Interviewer: What is the starting design, and how does it sit on its target, 2-amino-4-hydroxy-6-hydroxymethyldihydropteridine pyrophosphokinase from Weeksellaceae?

The target is: MSQHEATLLLGSNLGDRKINIEVALRRIETEVGVIIEKTDLIITDPVEFDSNNFFCNIAVLIKTQYSPKKLLNLLKTIEREMGRAKDTLIAGGYQDRIIDIDIVLYNGLRFYCKDLEIPHQKHMYERDFSRRLLDALIKHKKQ

The 84-residue minibinder starts as: DDDDDEEEFYESLKNSESFKELKRKIGPEEANKFLLLLIRFLFKDANPEKFKELMKIADKHKEEIRALYATENGGVVVFFSKLQ

Folding the sequences together gives this model.
């Protein structure tokens, strides 16, 4: 059994946000796992972030062979490579990002360490857009 | 650093009152095996055979393991849902 279920939440508030998300999804399918379900893209108000830019967000359900910390490291590498390629030319501040990829859920695991929290606290309990996306993903699953 | 996270988590859990209680309830051999398989899964790899071993112990002792908690430093609450 080499397939674990992970729920990821992606966001972009810099550059061509829709394309950034599409590039990230392609890298996830190439390097990380298989996308089983995804939501529609939504646009979120920048008021909740210290940014003048709106966000495009999507949630995806993937199957992956990677452990929680290895998955985190792979996703951080994607973020860094996508962000580093464009950061110095178009970044408005260090809170603005070409792409963010967060692990929200991993199987039924509850796991907290220095730099990984599963379930992701802010997406689960503080952010309305995240809950809407997560609910939409559940609607797509058999249940 | 990632390697330091693994060591901190292991030491925190190994020394926690929750793990001490787990050892009392299921025995030190099963508890220590669970701990090592859990650390491997969380921080190193999700090898299918090792994950099956982890889930066997978790399922066999599900009541005891659902109550397992670690301290704030590297703390964990471990719940396993069934995969299919």
């Amino acid at each position: 059994m080499s397939q674990h279920e992970a729920t990821l939440l992606l966001g972009s508030n810099l550059g061509d946000r829709k394309i950034n998300i599409e590039v990230a999804l392609r890298r996830i399918e190439t390097e990380v796992g298989v996308i089983i379900e995804k939501t529609d893209l939504i646009i979120t108000d920048p008021v909740e972030f210290d940014s003048n830019n709106f966000f495009c967000n999507i949630a995806v359900l993937i199957k992956t062979q990677y452990s929680p910390k290895k998955l985190l490291n792979l996703l951080k590498t994607i973020e860094r490579e996508m962000g580093r390629a464009k950061d110095t030319l178009i970044a408005g501040g260090y809170q603005d990002r070409i792409i963010d990829i967060d692990i929200v859920l991993y199987n039924g695991l509850r796991f907290y360490c220095k730099d990984l929290e599963i379930p992701h606290q802010k997406h689960m309990y503080e952010r309305d857009f995240s809950r809407r996306l997560l609910d939409a993903l559940i609607k797509h699953k058999k249940q | 650093d990632d390697d330091d996270d693994e060591e901190e988590f292991y030491e925190s859990l190994k020394n926690s009152e929750s793990f001490k209680e787990l050892k009392r309830k299921i025995g030190p051999e099963e508890a220590n095996k669970f701990l090592l398989l859990l650390i491997r899964f969380l921080f190193k790899d999700a090898n299918p055979e090792k994950f099956k071993e982890l889930m066997k112990i978790a399922d066999k002792h599900k009541e005891e393991i659902r109550a397992l908690y670690a301290t704030e430093n590297g703390g964990v609450v471990v719940f396993f849902s069934k995969l299919q």

Designer: All structures and changes in binding here are computed predictions, with nothing measured experimentally. In the binder's third helix, F41, L42 and F43 cover target P68, K69, Y106, L109 and F111. From the first helix, D2 hydrogen-bonds to target N73, and D5 forms salt bridges with target K69 and K114.

Interviewer: Take L42E+V77W. L42 rests on target L109 and F111 and shares a backbone hydrogen bond with K69; V77, in the second strand, grazes target R110 and F111.

Designer: The modelled interaction gets much weaker, with no reliable placement. Putting a charge against hydrophobic residues is a plausible cause, though the bulky tryptophan may contribute.

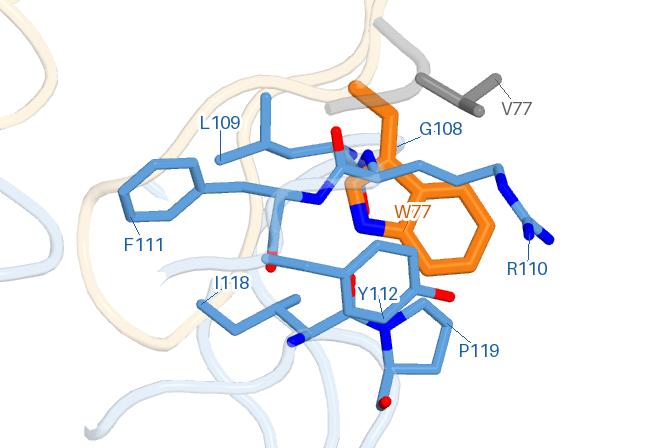
V77W laid onto the earlier pose near target R110 and F111, with the old side chain gray, the new orange and target residues blue. The close-ups each come from a single predicted structure, whose polar contacts are dashed; the text goes by what most predictions agree on, which may be fewer bonds.

Interviewer: And F43M+F80R? F43 lies against target K69 and F111, while loop residue F80 brushes target G108.

Designer: This is expected to be a much weaker binder. Its position is uncertain, so I can only suspect that a lost aromatic ring matters.

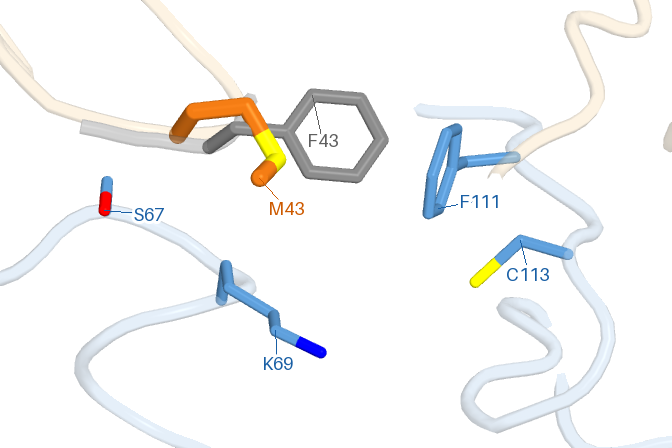
F43M beside target K69, F111 and C113.

Interviewer: D45E+S81N changes two loops. D45 skims target S67, and S81 has no consistent partner.

Designer: The modelled interaction weakens, and no dependable pose emerges. Such sparse contacts don't explain why.

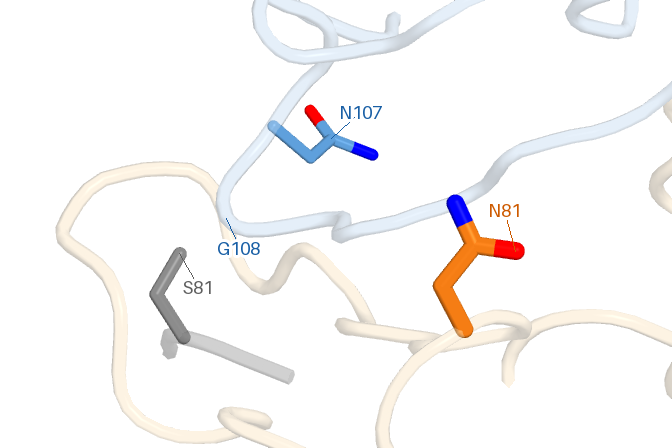
S81N laid onto the earlier pose, near target N107 and G108.

Interviewer: What about F9I+F51L+K52E? F9, in the first helix, meets target F111. In the fourth, F51 meets target H4 and K52 makes no lasting contact.

Designer: A weaker binder is expected, without a clear docking position. Smaller side chains may fill the space of the two rings poorly.

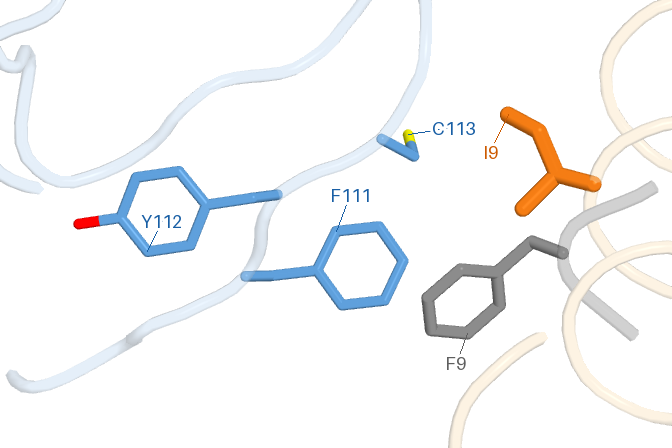
F9I near target F111, Y112 and C113.

Interviewer: F9L+A46Q changes that same F9 and a loop alanine nestled against target H4 and S67.

Designer: The modelled interaction becomes far weaker, and the placement is unreliable. Glutamine may be too large there, but the ring at position 9 is also gone.

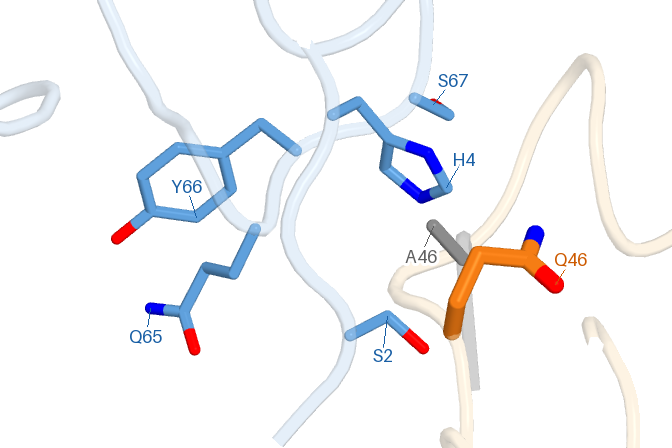
A46Q among target H4, Q65, Y66 and S67.

Interviewer: How does L42I+F51Y fare? L42 contacts target K69, L109 and F111, and F51 contacts target H4.

Designer: The modelled interaction gets stronger, making this the running best. Y51 stays on target H4 and adds a hydrogen bond to N107. I42 keeps the backbone bond to target K69 and gains one to S67. Tyrosine's hydroxyl plausibly suits this polar edge, though either replacement could be responsible.

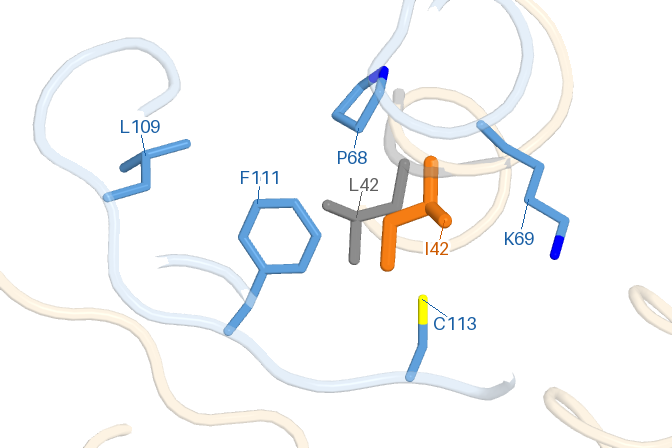
L42I beside target P68, K69, L109 and F111.

Interviewer: On that design comes F80P+S81Q, in the tail loop. F80 now leans on target R110, and S81 grazes target G108.

Designer: Predicted binding is essentially unchanged, so neither is kept. P80 settles on target L109, and binder V78 gains a backbone bond with target R110, perhaps offsetting the lost ring.

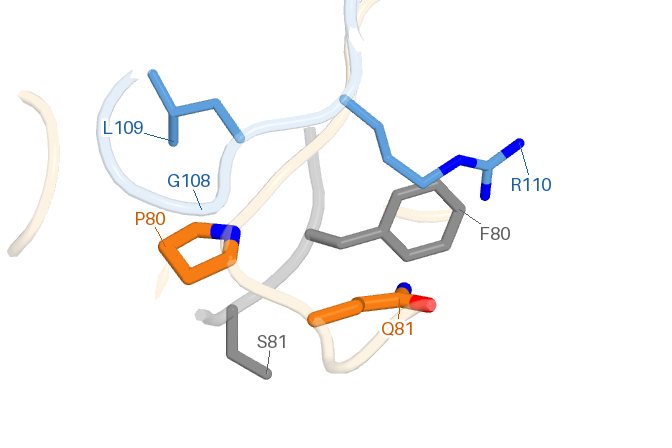
F80P+S81Q near target G108, L109 and R110.

Interviewer: And P48E+V78G? P48, in the fourth helix, brushes target S2; loop residue V78 brushes target R110 and F111.

Designer: This is expected to be a much stronger binder and becomes the running best. E48 rests on target Q3, and G78 skims target Y112. Binder F79 gains packing on target F111 and Y112, plus a backbone bond with Y112. Glycine's flexibility may let the tail align with the target strand, although its effect isn't separated from glutamate's.

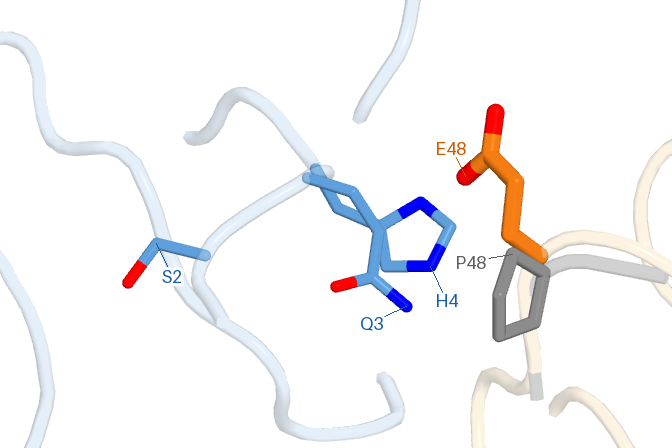
P48E beside target S2, Q3 and H4.

Interviewer: Next is D5E+V77M. D5 pairs with target K69 and K114, near D115; V77 lightly contacts target Y112, C113 and K114.

Designer: The modelled interaction gets weaker. E5 keeps only the salt bridge to target K69, while M77 packs against target Y112 and binder V76 loses that contact. The shorter aspartate may fit between the lysines better.

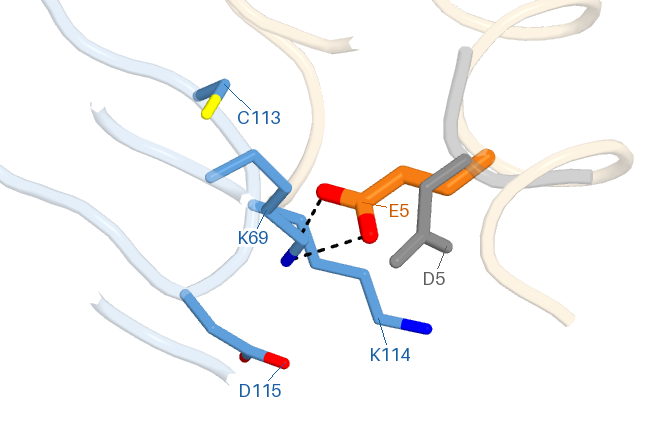
D5E near target K69, K114 and D115.

Interviewer: What of K44E+I65V+V77M? Alongside that same V77, K44 in the third helix grazes target S67 and K70, and I65 in the fifth has no regular partner.

Designer: Expect a weaker binder. E44 and M77 make only glancing contacts, and binder F79 loses target F111 and its backbone bond with Y112. Methionine may disturb the tail in both variants, but it never appears alone.

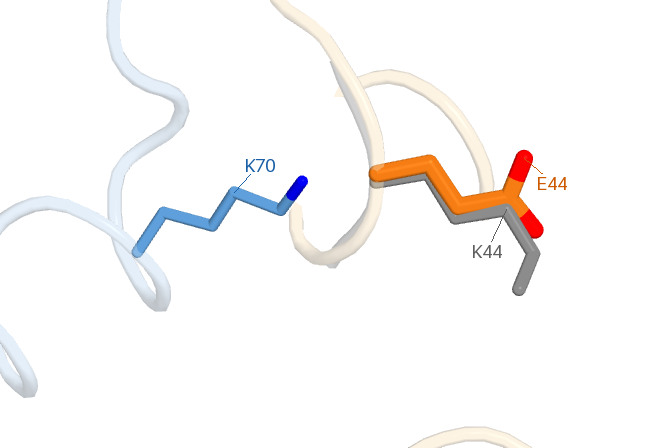
K44E near target K70.

Interviewer: Consider E48H+L83Q. E48 rests on target Q3. The tail's L83 bonds to the backbone of target G108 and nestles against L109, R110 and P119.

Designer: The modelled interaction is weaker. H48 turns to target S2, and Q83 loses steady contact. Polar glutamine is probably a poor substitute in leucine's largely nonpolar niche.

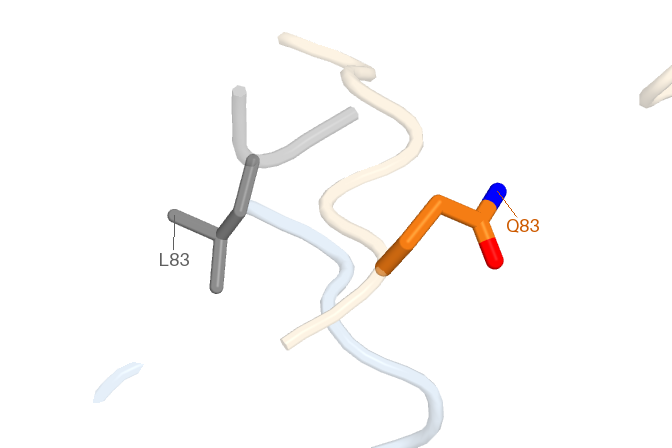
L83Q with the old binder laid onto the new pose, and no target residue close enough to draw.

Interviewer: And I42L+A46N+E48S? I42 makes backbone bonds to target S67 and K69, A46 makes one to target H4, and E48 touches target Q3.

Designer: That variant is expected to be a weaker binder. L42 retains both bonds, but N46 and S48 hardly reach the target, and binder D5 loses its bridge to target K69. A looser hold on the target's N-terminal end may be responsible.

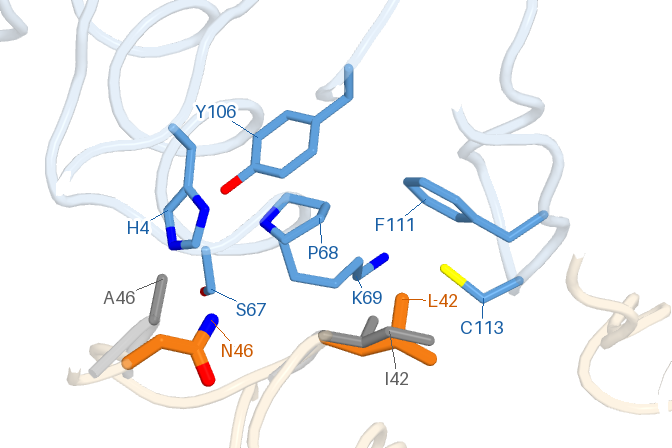
I42L+A46N among target H4, S67, K69 and F111.

Interviewer: D2S+I42V+F43L alters I42 again, along with D2, which hydrogen-bonds to target N73, and F43, which lies on target K69 and C113.

Designer: The modelled interaction gets much weaker. The binder shifts, its S2 has no steady partner, and L43 retains only target K69. V42 keeps its backbone bonds, but shrinking three side chains together may leave too little support.

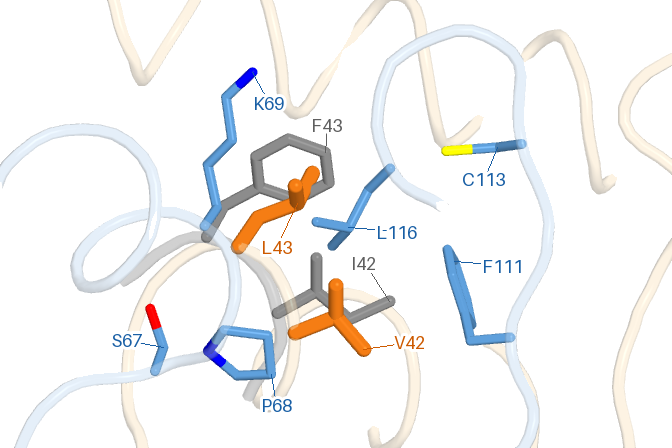
I42V+F43L beside target P68, K69, F111 and C113.

Interviewer: What happens with D45N+L83F? D45 skims target S67, and L83 sits among target G108, L109, R110 and P119.

Designer: A weaker binder is predicted. F83 keeps the backbone bond but packs against target L105, P119 and M124, while binder V76 and F79 lose contacts. The larger ring may pull the tail out of line.

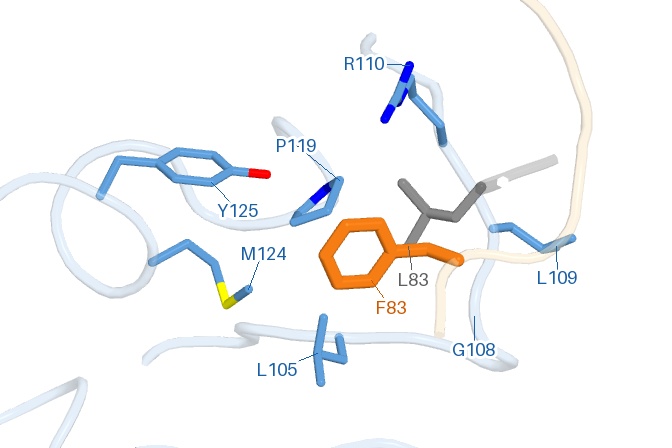
L83F among target L105, G108, P119 and M124.

Interviewer: And F9G+M55K? F9 now touches target C113, and M55, in the fourth helix, touches target L109.

Designer: The modelled interaction weakens. Neither new residue holds a contact, and the binder moves. Glycine removes packing and may loosen the helix, while lysine's charge probably suits target L109 poorly.

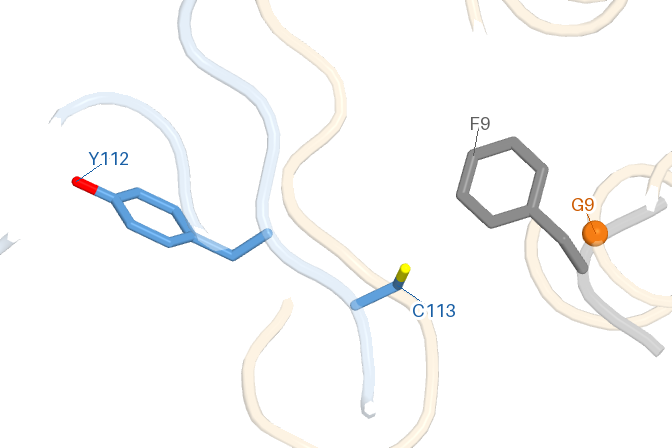
F9G near target Y112 and C113.

Interviewer: Now L13I+F79L+K82R. L13, in the first helix, has no steady target contact. F79 covers target R110, F111 and Y112, and K82 brushes target G108 and L109.

Designer: The modelled interaction gets stronger, and all three enter the running best. L79 keeps only packing on target Y112, while R82 makes light contacts. Elsewhere, binder F41, I42 and Y51 gain target F111, C113 and L109, respectively. The helices may seat more closely; evidently losing F79's contacts need not be costly.

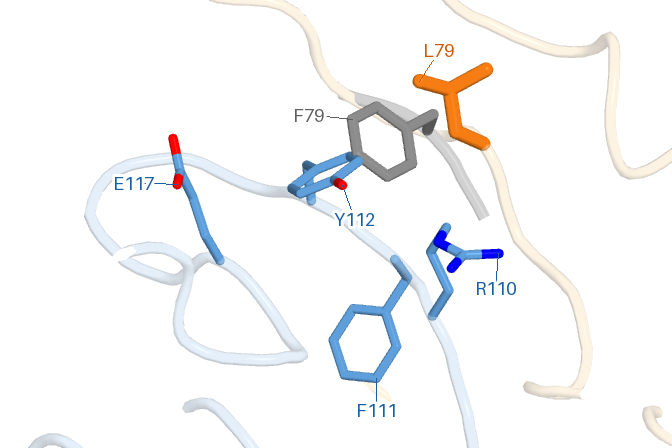
F79L beside target R110, F111 and Y112.

Interviewer: How about F80Y+R82N? F80 now lies on target L109 and F111, and R82 skims target G108 through R110.

Designer: It is expected to be a weaker binder. Y80 hydrogen-bonds to target G108 and R110, but N82 disengages, the pose changes, and binder D5, F41 and I42 lose contacts. The new polar bonds apparently don't repay those losses.

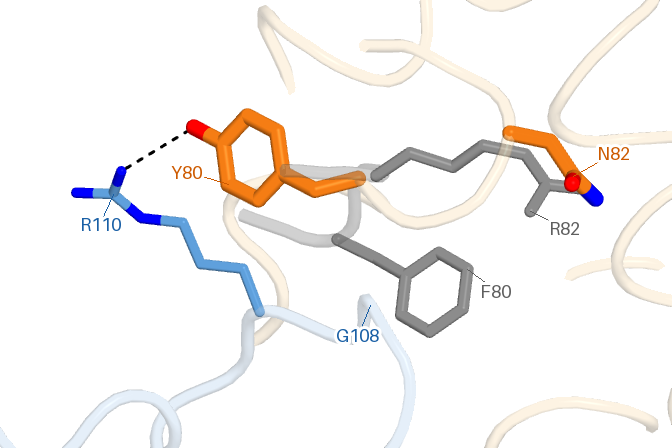
F80Y+R82N near target G108 and R110, with the old binder laid onto the new pose.

Interviewer: And I42L+Y51L? Besides its backbone bonds, I42 touches target F111 and C113. Y51 touches target H4 and L109 and bonds to N107.

Designer: The modelled interaction becomes far weaker. L42 packs against target L109 and F111 but loses the S67 bond, and L51 merely grazes target H4. Both variants with leucine at 51 fare poorly, suggesting that a ring matters, though neither isolates it.

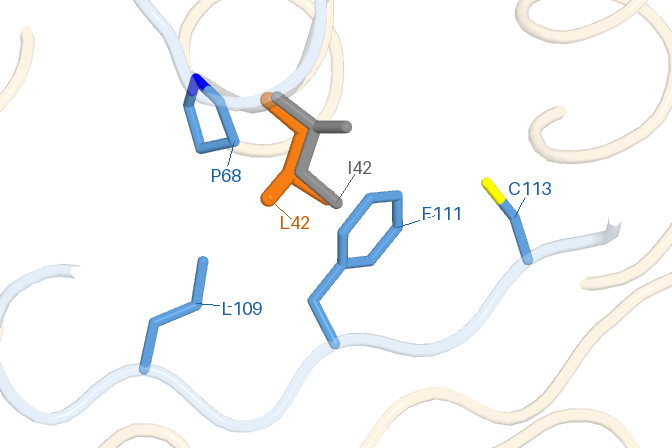
I42L beside target P68, L109, F111 and C113.

Interviewer: Which design comes out best overall?

Designer: The one carrying L13I+L42I+P48E+F51Y+V78G+F79L+K82R. It has a confidently predicted interface and is expected to be a much stronger binder than the start.

Its sequence is: DDDDDEEEFYESIKNSESFKELKRKIGPEEANKFLLLLIRFIFKDANEEKYKELMKIADKHKEEIRALYATENGGVVGLFSRLQ

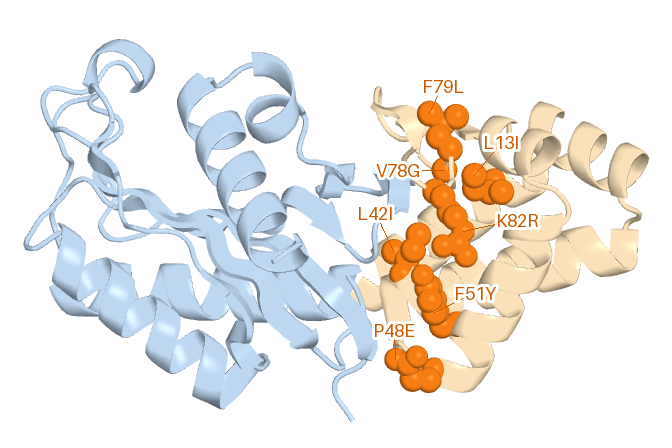
The final complex, with the target pale blue, the binder pale orange and side chains that differ from the start as orange spheres.

Interviewer: So what does this target want from a binder?

Designer: The predictions favor hydrophobic cover over target L109, F111 and C113, supplied by binder F9, F41, I42, F43, M55 and F80. Around that patch, they favor aspartates at 2 and 5 facing target N73, K69 and K114, a small residue at 46, glutamate at 48, and tyrosine at 51 reaching target H4 and N107. In the tail, G78, S81 and L83 form backbone bonds with target Y112, R110 and G108, respectively, and leucine fares best of the side chains tried at 83.

Because replacements come in groups, these individual preferences remain inferences. The predictions argue against charge at 42 or 55, removing the rings at 9, 43 or 51, enlarging 46 or 77, and trading central packing for peripheral hydrogen bonds.